# Computational notebook: a minibinder against RNA methyltransferase H

The target is ribosomal RNA large subunit methyltransferase H from Bacteroidota, possibly a single domain of it.

Target sequence: MKIHVLMAGKHDSVCTENSVKEYEKRIKHYIPFCLDIIPASKEQNILQYKEKEGIRMLSKLNKSDFLILLDERGDEYTSVQMAGYIQKLQNQNKANIFFVIGGAHGFSEEVYQRADARISLSKLTFPHQLARVIFMEQLYRVFTILKGEKYHH

Starting minibinder, the first current lead: HLTAREERRIAREFARDAIIFAEHGRTRRGRAALARTERIAADVDGAFGDELRQYYNAVRLMGNNPRLARAMAPYFREMIEKNREADRQ

Folding the sequences together gives this model.
Amino acid sequence: MKIHVLMAGKHDSVCTENSVKEYEKRIKHYIPFCLDIIPASKEQNILQYKEKEGIRMLSKLNKSDFLILLDERGDEYTSVQMAGYIQKLQNQNKANIFFVIGGAHGFSEEVYQRADARISLSKLTFPHQLARVIFMEQLYRVFTILKGEKYHH
Amino acid sequence: HLTAREERRIAREFARDAIIFAEHGRTRRGRAALARTERIAADVDGAFGDELRQYYNAVRLMGNNPRLARAMAPYFREMIEKNREADRQ
Repeated sequence: MKIHVLMAGKHDSVCTENSVKEYEKRIKHYIPFCLDIIPASKEQNILQYKEKEGIRMLSKLNKSDFLILLDERGDEYTSVQMAGYIQKLQNQNKANIFFVIGGAHGFSEEVYQRADARISLSKLTFPHQLARVIFMEQLYRVFTILKGEKYHH
Repeated sequence: HLTAREERRIAREFARDAIIFAEHGRTRRGRAALARTERIAADVDGAFGDELRQYYNAVRLMGNNPRLARAMAPYFREMIEKNREADRQ
């Protein structure tokens, strides 16, 4: 299994970038992992902006890849529940799992239609750049749990 | 309605208290700082207030997570410096 994280748009600070890279290093000790930044669209129209951004996101996936959207309307998962969910996908032989953090205007309809799941870190909303750091911390915690739980089953 | 300069002052007050909470955690000083961030976010109406409440949601997470606190504190330090620079023009 390989884990992919897609983030729509550049980090807005060196502090966010450094924190995300540090968590990326930690996660790579547990599992094959990559993180990609999807360039911001230049479109002024919100619908066209979301559409072009969605095309760029979906271009990273093959048909068989499992796509999870980070969406406040998604199912809320604790780190333990997320660990169980990822283990289930691993037992189903899912080769590639994509987590996508959306841009300023959210996801296009095509991205929603392609998505296999929608999850929420919290019922609370966070500033976009801090949400990236928070997600990476939660994902790191998930893999620390899977390492321990794997040995206890 | 708040001016841009007033918003930057409020954002700096919020960020200072977020940093105190990140550094002191659940101590008396840290809890007092966390409570001040809550009050600041609650007292501001409109879109700027909504933004502060989003920051408060993130600040709350630092209390039980020293690693996250270390990751987020530099962000608030950078926010203070950018706001000071904006006021000096």

Both the structures and the binding effects described here are computed, not measured, and could be wrong.

## R26Y/N64D/A71S

The first candidate carried three edits in the binder: R26Y in a loop, N64D in helix 3 and A71S in helix 4. Together they were expected to help, and the candidate became the current lead.

Binder positions 26 and 64 had no lasting contact with the target before or after. At position 71, the binder's backbone hydrogen bond to target S19 stayed, and the new serine added a hydrogen bond to target Y23. Elsewhere, binder A58 lost its packing against target L130. The extra polar contact may have contributed, since serine brings a hydroxyl that alanine lacks, but the three edits were not separated.

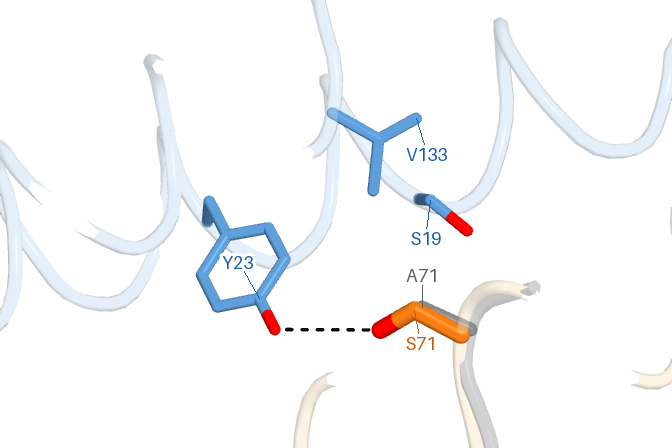
Close-up of A71S, with the old side chain in gray, the new one in orange and target residues S19, Y23 and V133 in blue. Throughout, dashed lines are the polar contacts of just the one model drawn; the text counts only contacts that most of the models share.

## Q54L/P66Y/R67V

This candidate joined Q54L in helix 3 to P66Y and R67V in helix 4. The combination was expected to hurt badly, so the current lead stayed.

In the lead, binder Q54 packed on target T125, F126 and P127; leucine kept T125 and P127 but lost F126. P66 had rested on target H153, and its tyrosine replacement made no stable contact. R67 had packed on target Y23, Y140 and Y151 and hydrogen-bonded to Y151, despite sitting near the like-charged target R26. Valine kept Y23 and Y151, with a backbone hydrogen bond to Y23, but lost Y140 and the bond to Y151. Valine is shorter and uncharged, which may explain part of the loss. New contacts from binder S71 to Y23 and Y75 to D12 did not make up for it.

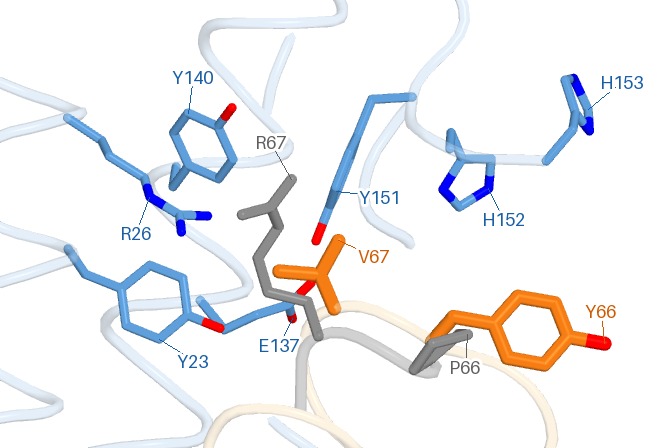
Close-up of R67V and P66Y, with target residues including Y23, R26, Y140, Y151 and H153.

## Y55L

A single edit, Y55L, fell in helix 3. It was expected to make essentially no difference, and the current lead was kept.

Binder Y55 had packed on target P127 and L130; leucine held P127 and let go of L130. Binder S71 gained packing on target Y23, while binder Y75 lost its contact with target S13. Leucine is still greasy enough to sit against a proline, which may be why the aromatic ring was not missed.

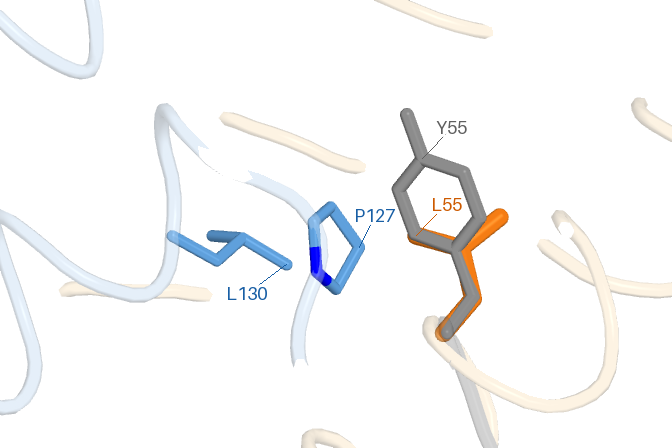
Close-up of Y55L beside target residues P127 and L130.

## Y75W

Y75W put a larger aromatic side chain in helix 4. It was expected to hurt, and the current lead was unchanged.

Binder Y75 had packed on target S13 and L130. Tryptophan kept L130 and exchanged S13 for C15, while neighboring binder P74 lost its own packing on C15. One contact had thus displaced another, and tryptophan's extra bulk may be the reason.

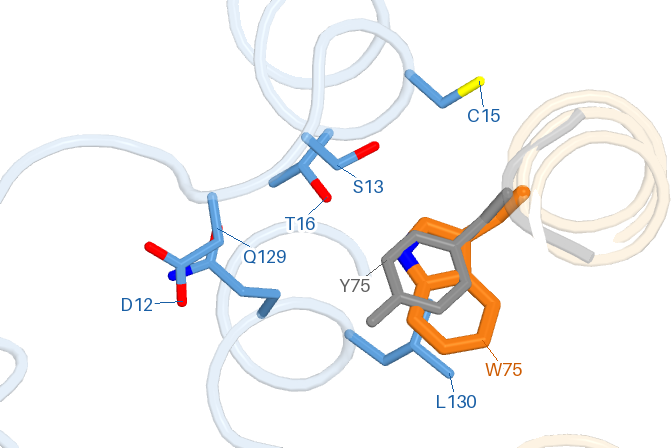
Close-up of Y75W, with target residues including S13, C15 and L130.

## N57F

N57F replaced a polar helix 3 residue with an aromatic one. It was expected to hurt severely, leaving the current lead in place.

Binder N57 had packed on target L124 and F126, and its side chain had hydrogen-bonded to the backbone of T125. The model could not place the phenylalanine candidate reliably, so its new contacts are unknown. Phenylalanine cannot form that side-chain hydrogen bond, however, and this is a likely part of the cost.

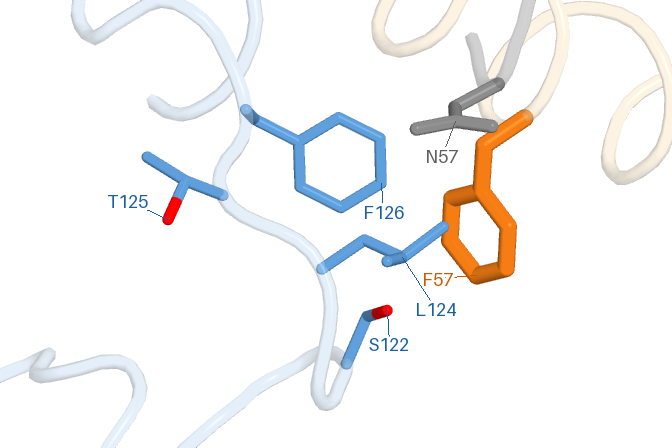
Close-up of N57F, with target residues S122, L124, T125 and F126.

## A58S/L68A/Y75M

Three edits came together here: A58S in helix 3, with L68A and Y75M in helix 4. They were expected to hurt severely as a group, and the current lead remained.

Binder A58 had only grazed target F126, P127, L130 and I134. L68 had packed on I134 and E137, and Y75 on S13 and L130. No trustworthy placement came out for the new version, so the losses cannot be traced contact by contact. Shrinking L68 to alanine removes greasy surface, which may have mattered, but the blame cannot be divided among the three.

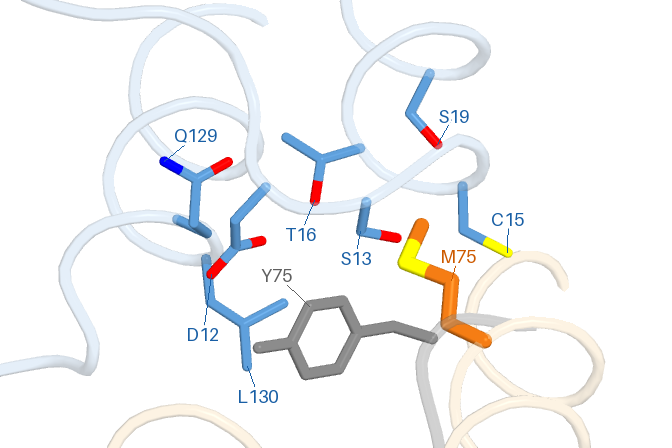
Close-up of Y75M, the variant laid onto the earlier design's pose, with target residues including S13, C15 and L130.

## R60H/R67M/E78R

This candidate combined R60H in helix 3 with R67M and E78R in helix 4. The set was expected to hurt severely, and the current lead stood.

Binder position 60 only brushed target L124, with either residue. At 67, methionine packed on target Y23 and R26 but gave up Y140, Y151 and the hydrogen bond to Y151. At 78, glutamate had hydrogen-bonded to target S13 and packed on S13 and C15; arginine kept only the packing on S13. Binder A58 gained F126, while Y75 lost S13. The loss of polar contacts at 67 and 78 may have contributed, though their shares are unknown.

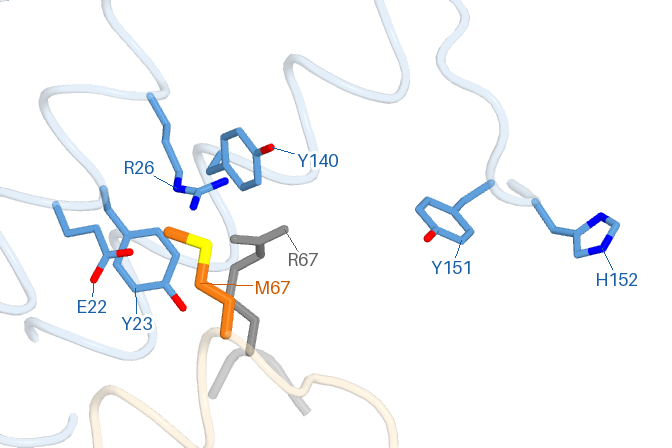
Close-up of R67M, with target residues including Y23, R26, Y140 and Y151.

## R60E/N65G/L68N

R60E in helix 3, N65G in the following loop and L68N in helix 4 were tried together. They were expected to hurt severely, so the current lead carried on.

In the lead, R60 lay at the edge of contact with target L124, N65 hydrogen-bonded to target E137, and L68 packed on I134 and E137. The new complex had no dependable placement. Glycine has no side chain with which to make N65's bond, and asparagine is a poorer partner than leucine for greasy I134; either change could have contributed.

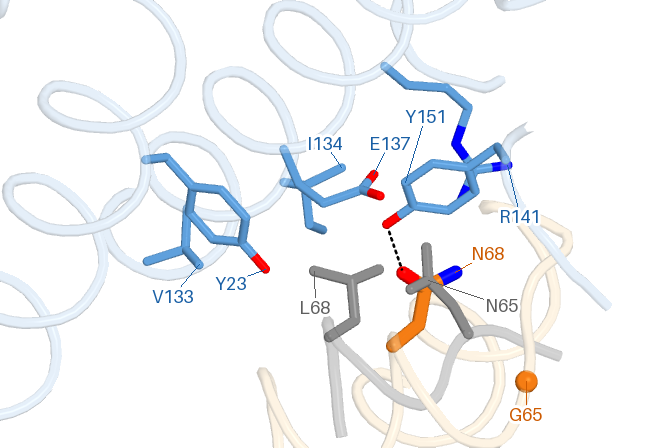
Close-up of L68N and N65G, with target residues including V133, I134 and E137.

## E78S

E78S shortened a helix 4 side chain and removed its charge. On its own it was expected to hurt, and the current lead was retained.

Binder E78 had hydrogen-bonded to target S13 and packed on S13 and C15. Serine managed only a faint touch on C15. Binder Y75 gained a hydrogen bond to target D12 but lost its packing on S13. Serine is probably too short to replace what glutamate did here.

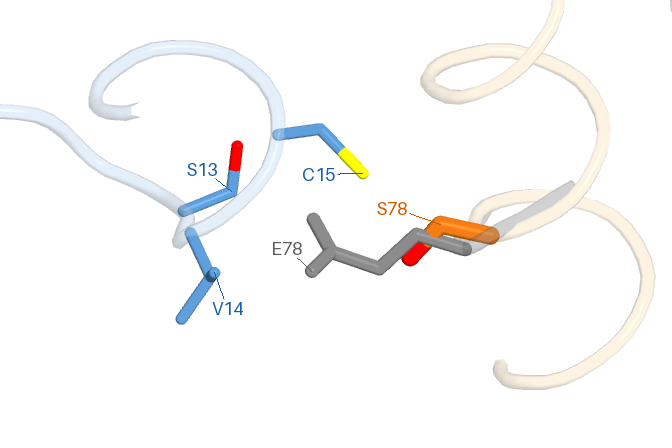
Close-up of E78S, with target residues S13, V14 and C15.

## Y55F/A58G/R70E

This candidate had Y55F and A58G in helix 3 and R70E in helix 4. The trio was expected to hurt severely, and the current lead stayed put.

Phenylalanine at binder position 55 kept the packing on target P127 and L130. At 58, alanine's light contacts with F126, P127, L130 and I134 shrank to F126 alone. R70 had been at the fringe of target H153, and glutamate lost even that. Glycine tends to loosen helices, so A58G is one plausible contributor, but the trio was not pulled apart.

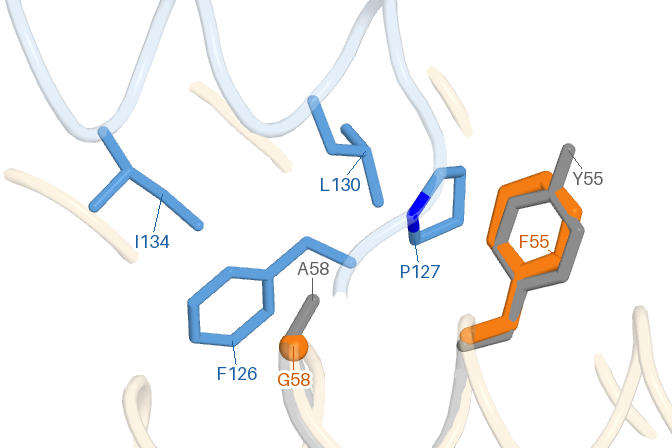
Close-up of Y55F and A58G, with target residues F126, P127, L130 and I134.

## K82L

K82L removed a positive charge from helix 4. This single edit was expected to hurt severely, and the current lead held.

Binder K82 had made only slight contact with target D12, and leucine made no lasting one. Lysine and aspartate carry opposite charges, so a lost attraction may be involved. Still, so small a contact does not fully explain so large a drop.

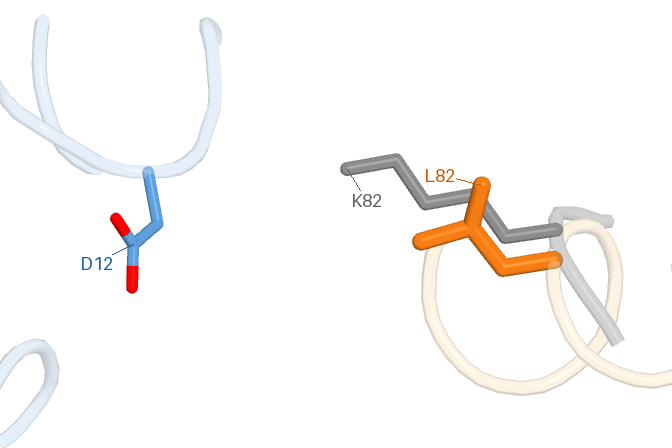
Close-up of K82L beside target residue D12.

## P66R

P66R changed the first residues of helix 4. It was expected to leave binding about where it was, and the current lead was not replaced.

Binder P66 had packed on target H153, while arginine found no steady partner. The contact with H153 therefore seems to have been worth little.

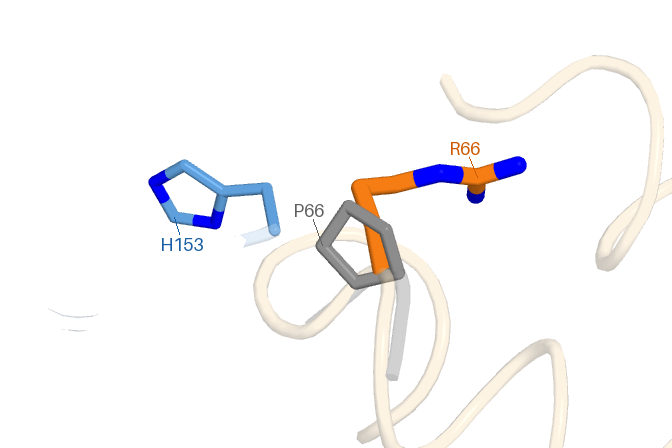
Close-up of P66R beside target residue H153.

## L2R/T3S/I40K

L2R and T3S lay in the binder's opening loop, and I40K in helix 2. Together they were expected to hurt, and the current lead went on unchanged.

None of the three positions had a stable contact with the target before or after, so the interface does not explain the result. An effect on the binder's own fold is possible, since two greasy residues became charged, but the contacts cannot show it.

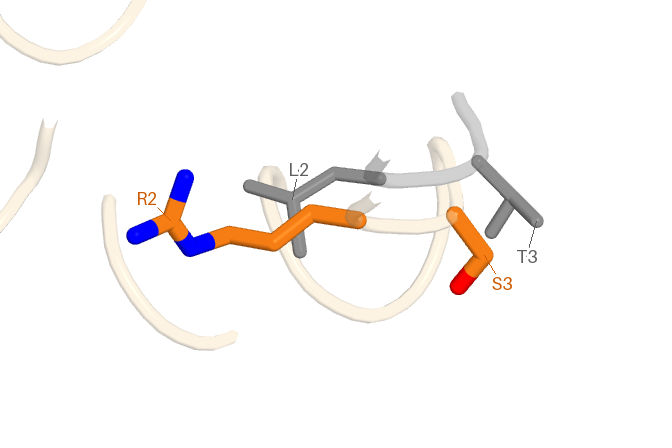
Close-up of L2R and T3S, where no target residue is close enough to be drawn.

## M72F

M72F exchanged a flexible helix 4 side chain for an aromatic ring. It was expected to help, and the edited binder became the current lead, still carrying R26Y, N64D and A71S.

Binder M72 had packed on target L130 alone. Phenylalanine kept L130 and added V133 and I134, three greasy neighbors in one target helix. Binder S71 lost its backbone hydrogen bond to S19 but kept its bond to Y23. The wider greasy contact probably outweighed that loss.

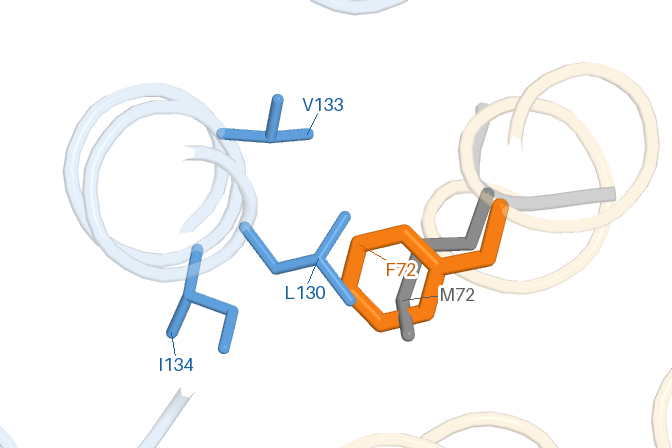
Close-up of M72F, with target residues L130, V133 and I134.

## P74Y

P74Y placed a large aromatic residue in helix 4. It was expected to hurt, so the current lead was kept.

Binder P74 had packed on target C15, and tyrosine did too. Nearby, binder S71 switched its hydrogen bond from target Y23 to S19. Tyrosine's bulk may have disturbed the surroundings, but the contacts alone do not settle the cause.

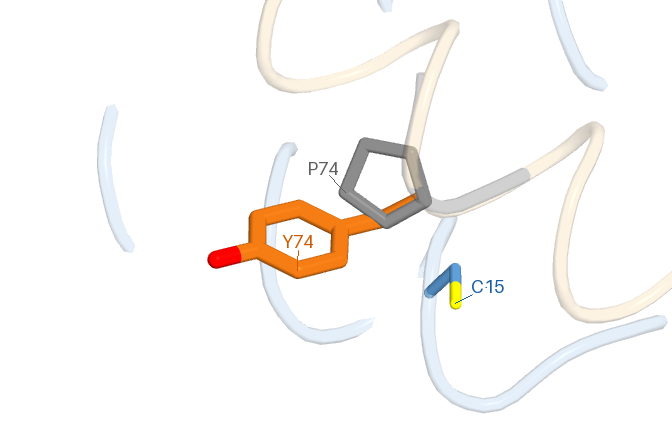
Close-up of P74Y beside target residue C15.

## Y55G/A58R/Y75L

Y55G and A58R in helix 3 were joined by Y75L in helix 4. The combination was expected to hurt severely, and the current lead remained in place.

Binder Y55 had packed on target P127 and L130, A58 had lightly touched F126, P127 and L130, and Y75 had packed on S13 and L130. The model settled on no clear arrangement for the replacements. Arginine is much larger than alanine and may not have fitted so close to the target, though the other two edits could be equally responsible.

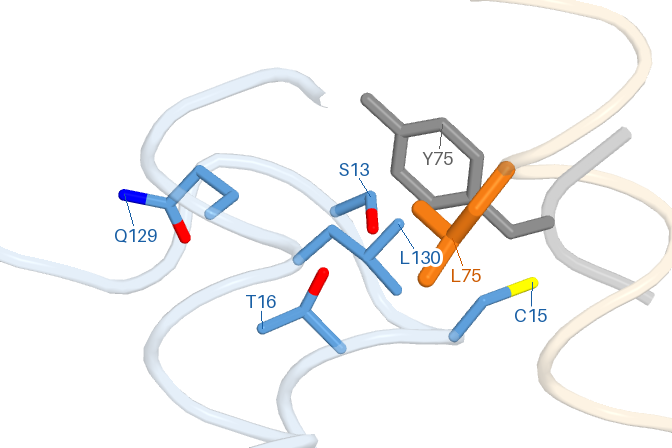
Close-up of Y75L, with target residues including S13, C15 and L130.

## Q54F

Q54F put an aromatic ring at a polar helix 3 position. By itself it was expected to hurt severely, and the current lead was untouched.

Binder Q54 had packed on target T125, F126 and P127. Phenylalanine could not be placed with confidence, so what became of those contacts is unclear. The rigid ring may simply fit less well than glutamine's slim, flexible chain.

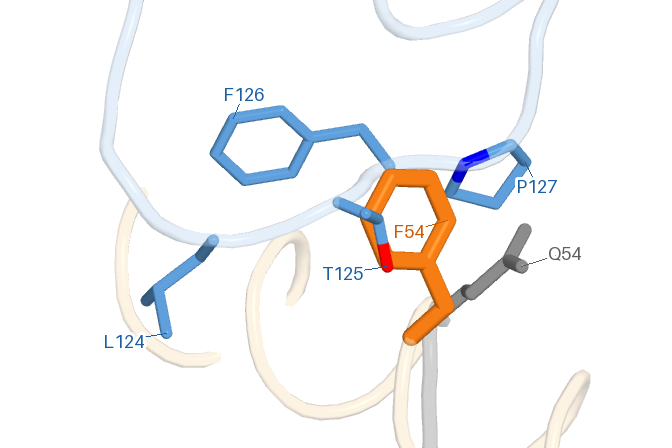
Close-up of Q54F, the variant laid onto the earlier design's pose, with target residues L124, T125, F126 and P127.

## S71T/F72M/P74A

Three helix 4 edits arrived together: S71T, F72M and P74A. They were expected to hurt severely, and the current lead was not displaced.

Threonine at binder position 71 traded the hydrogen bond to target Y23 for one to S19, and packed on S19 and V133. Methionine at 72 kept L130 but lost V133 and I134. Alanine at 74 still packed on C15. Binder Y75 gained C15 and T16, while R67 lost Y140, L68 lost E137 and E78 lost C15. The smaller greasy contact at 72 is a likely contributor, but not a proven sole cause.

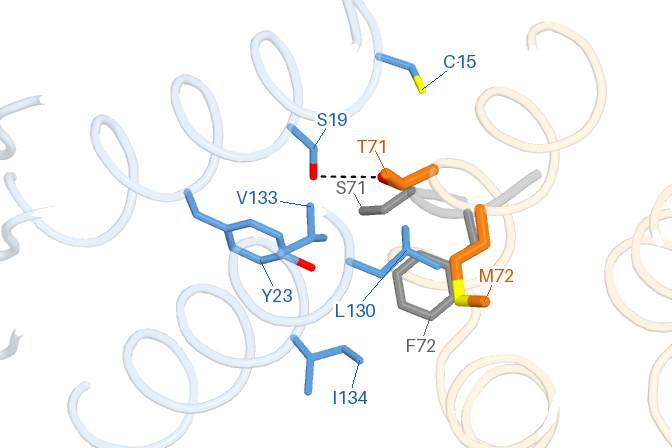
Close-up of S71T and F72M, with target residues including S19, Y23, L130, V133 and I134.

## The overall best

The best design was the starting binder with R26Y, N64D, A71S and M72F. It was expected to bind far better than the start.

Best design sequence: HLTAREERRIAREFARDAIIFAEHGYTRRGRAALARTERIAADVDGAFGDELRQYYNAVRLMGDNPRLARSFAPYFREMIEKNREADRQ

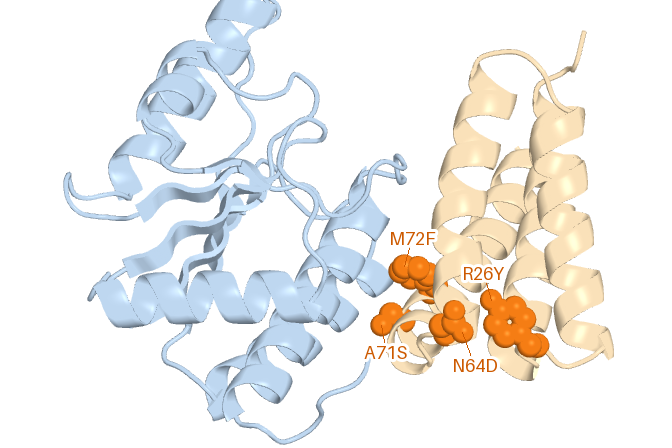
The whole final complex, with the target pale blue, the binder pale orange and the side chains that differ from the start shown as orange spheres.

## What this target wants from a binder

The predictions favor a binder that lays two helices on the target. At its center, they favor a greasy helix 4 side chain facing target L130, V133 and I134. F72 fills this role better than methionine, and L68 adds to it; alanine and asparagine at 68 appeared only in failing combinations.

Around that center, the predictions favor particular polar side chains. N57 should stay able to hydrogen-bond to the backbone of T125, and Q54 should stay slim and flexible, since phenylalanine was costly at either position. E78 suits S13 and C15 better than serine. N65 and R67 make polar contacts worth keeping, although their replacements were never tested alone. S71 can reach Y23, but its own share of the gain is unproven.

Size needs care. Tyrosine is favored over tryptophan at 75, and proline over tyrosine at 74. Position 58 is best left as a small alanine, though that advice rests only on combinations. Position 55 is more forgiving, as leucine did about as well as tyrosine, and P66 tolerated arginine.

Finally, the predictions warn against treating quiet positions as free. K82L was costly despite a slight contact, and the L2R/T3S/I40K set was unfavorable with no contact at all.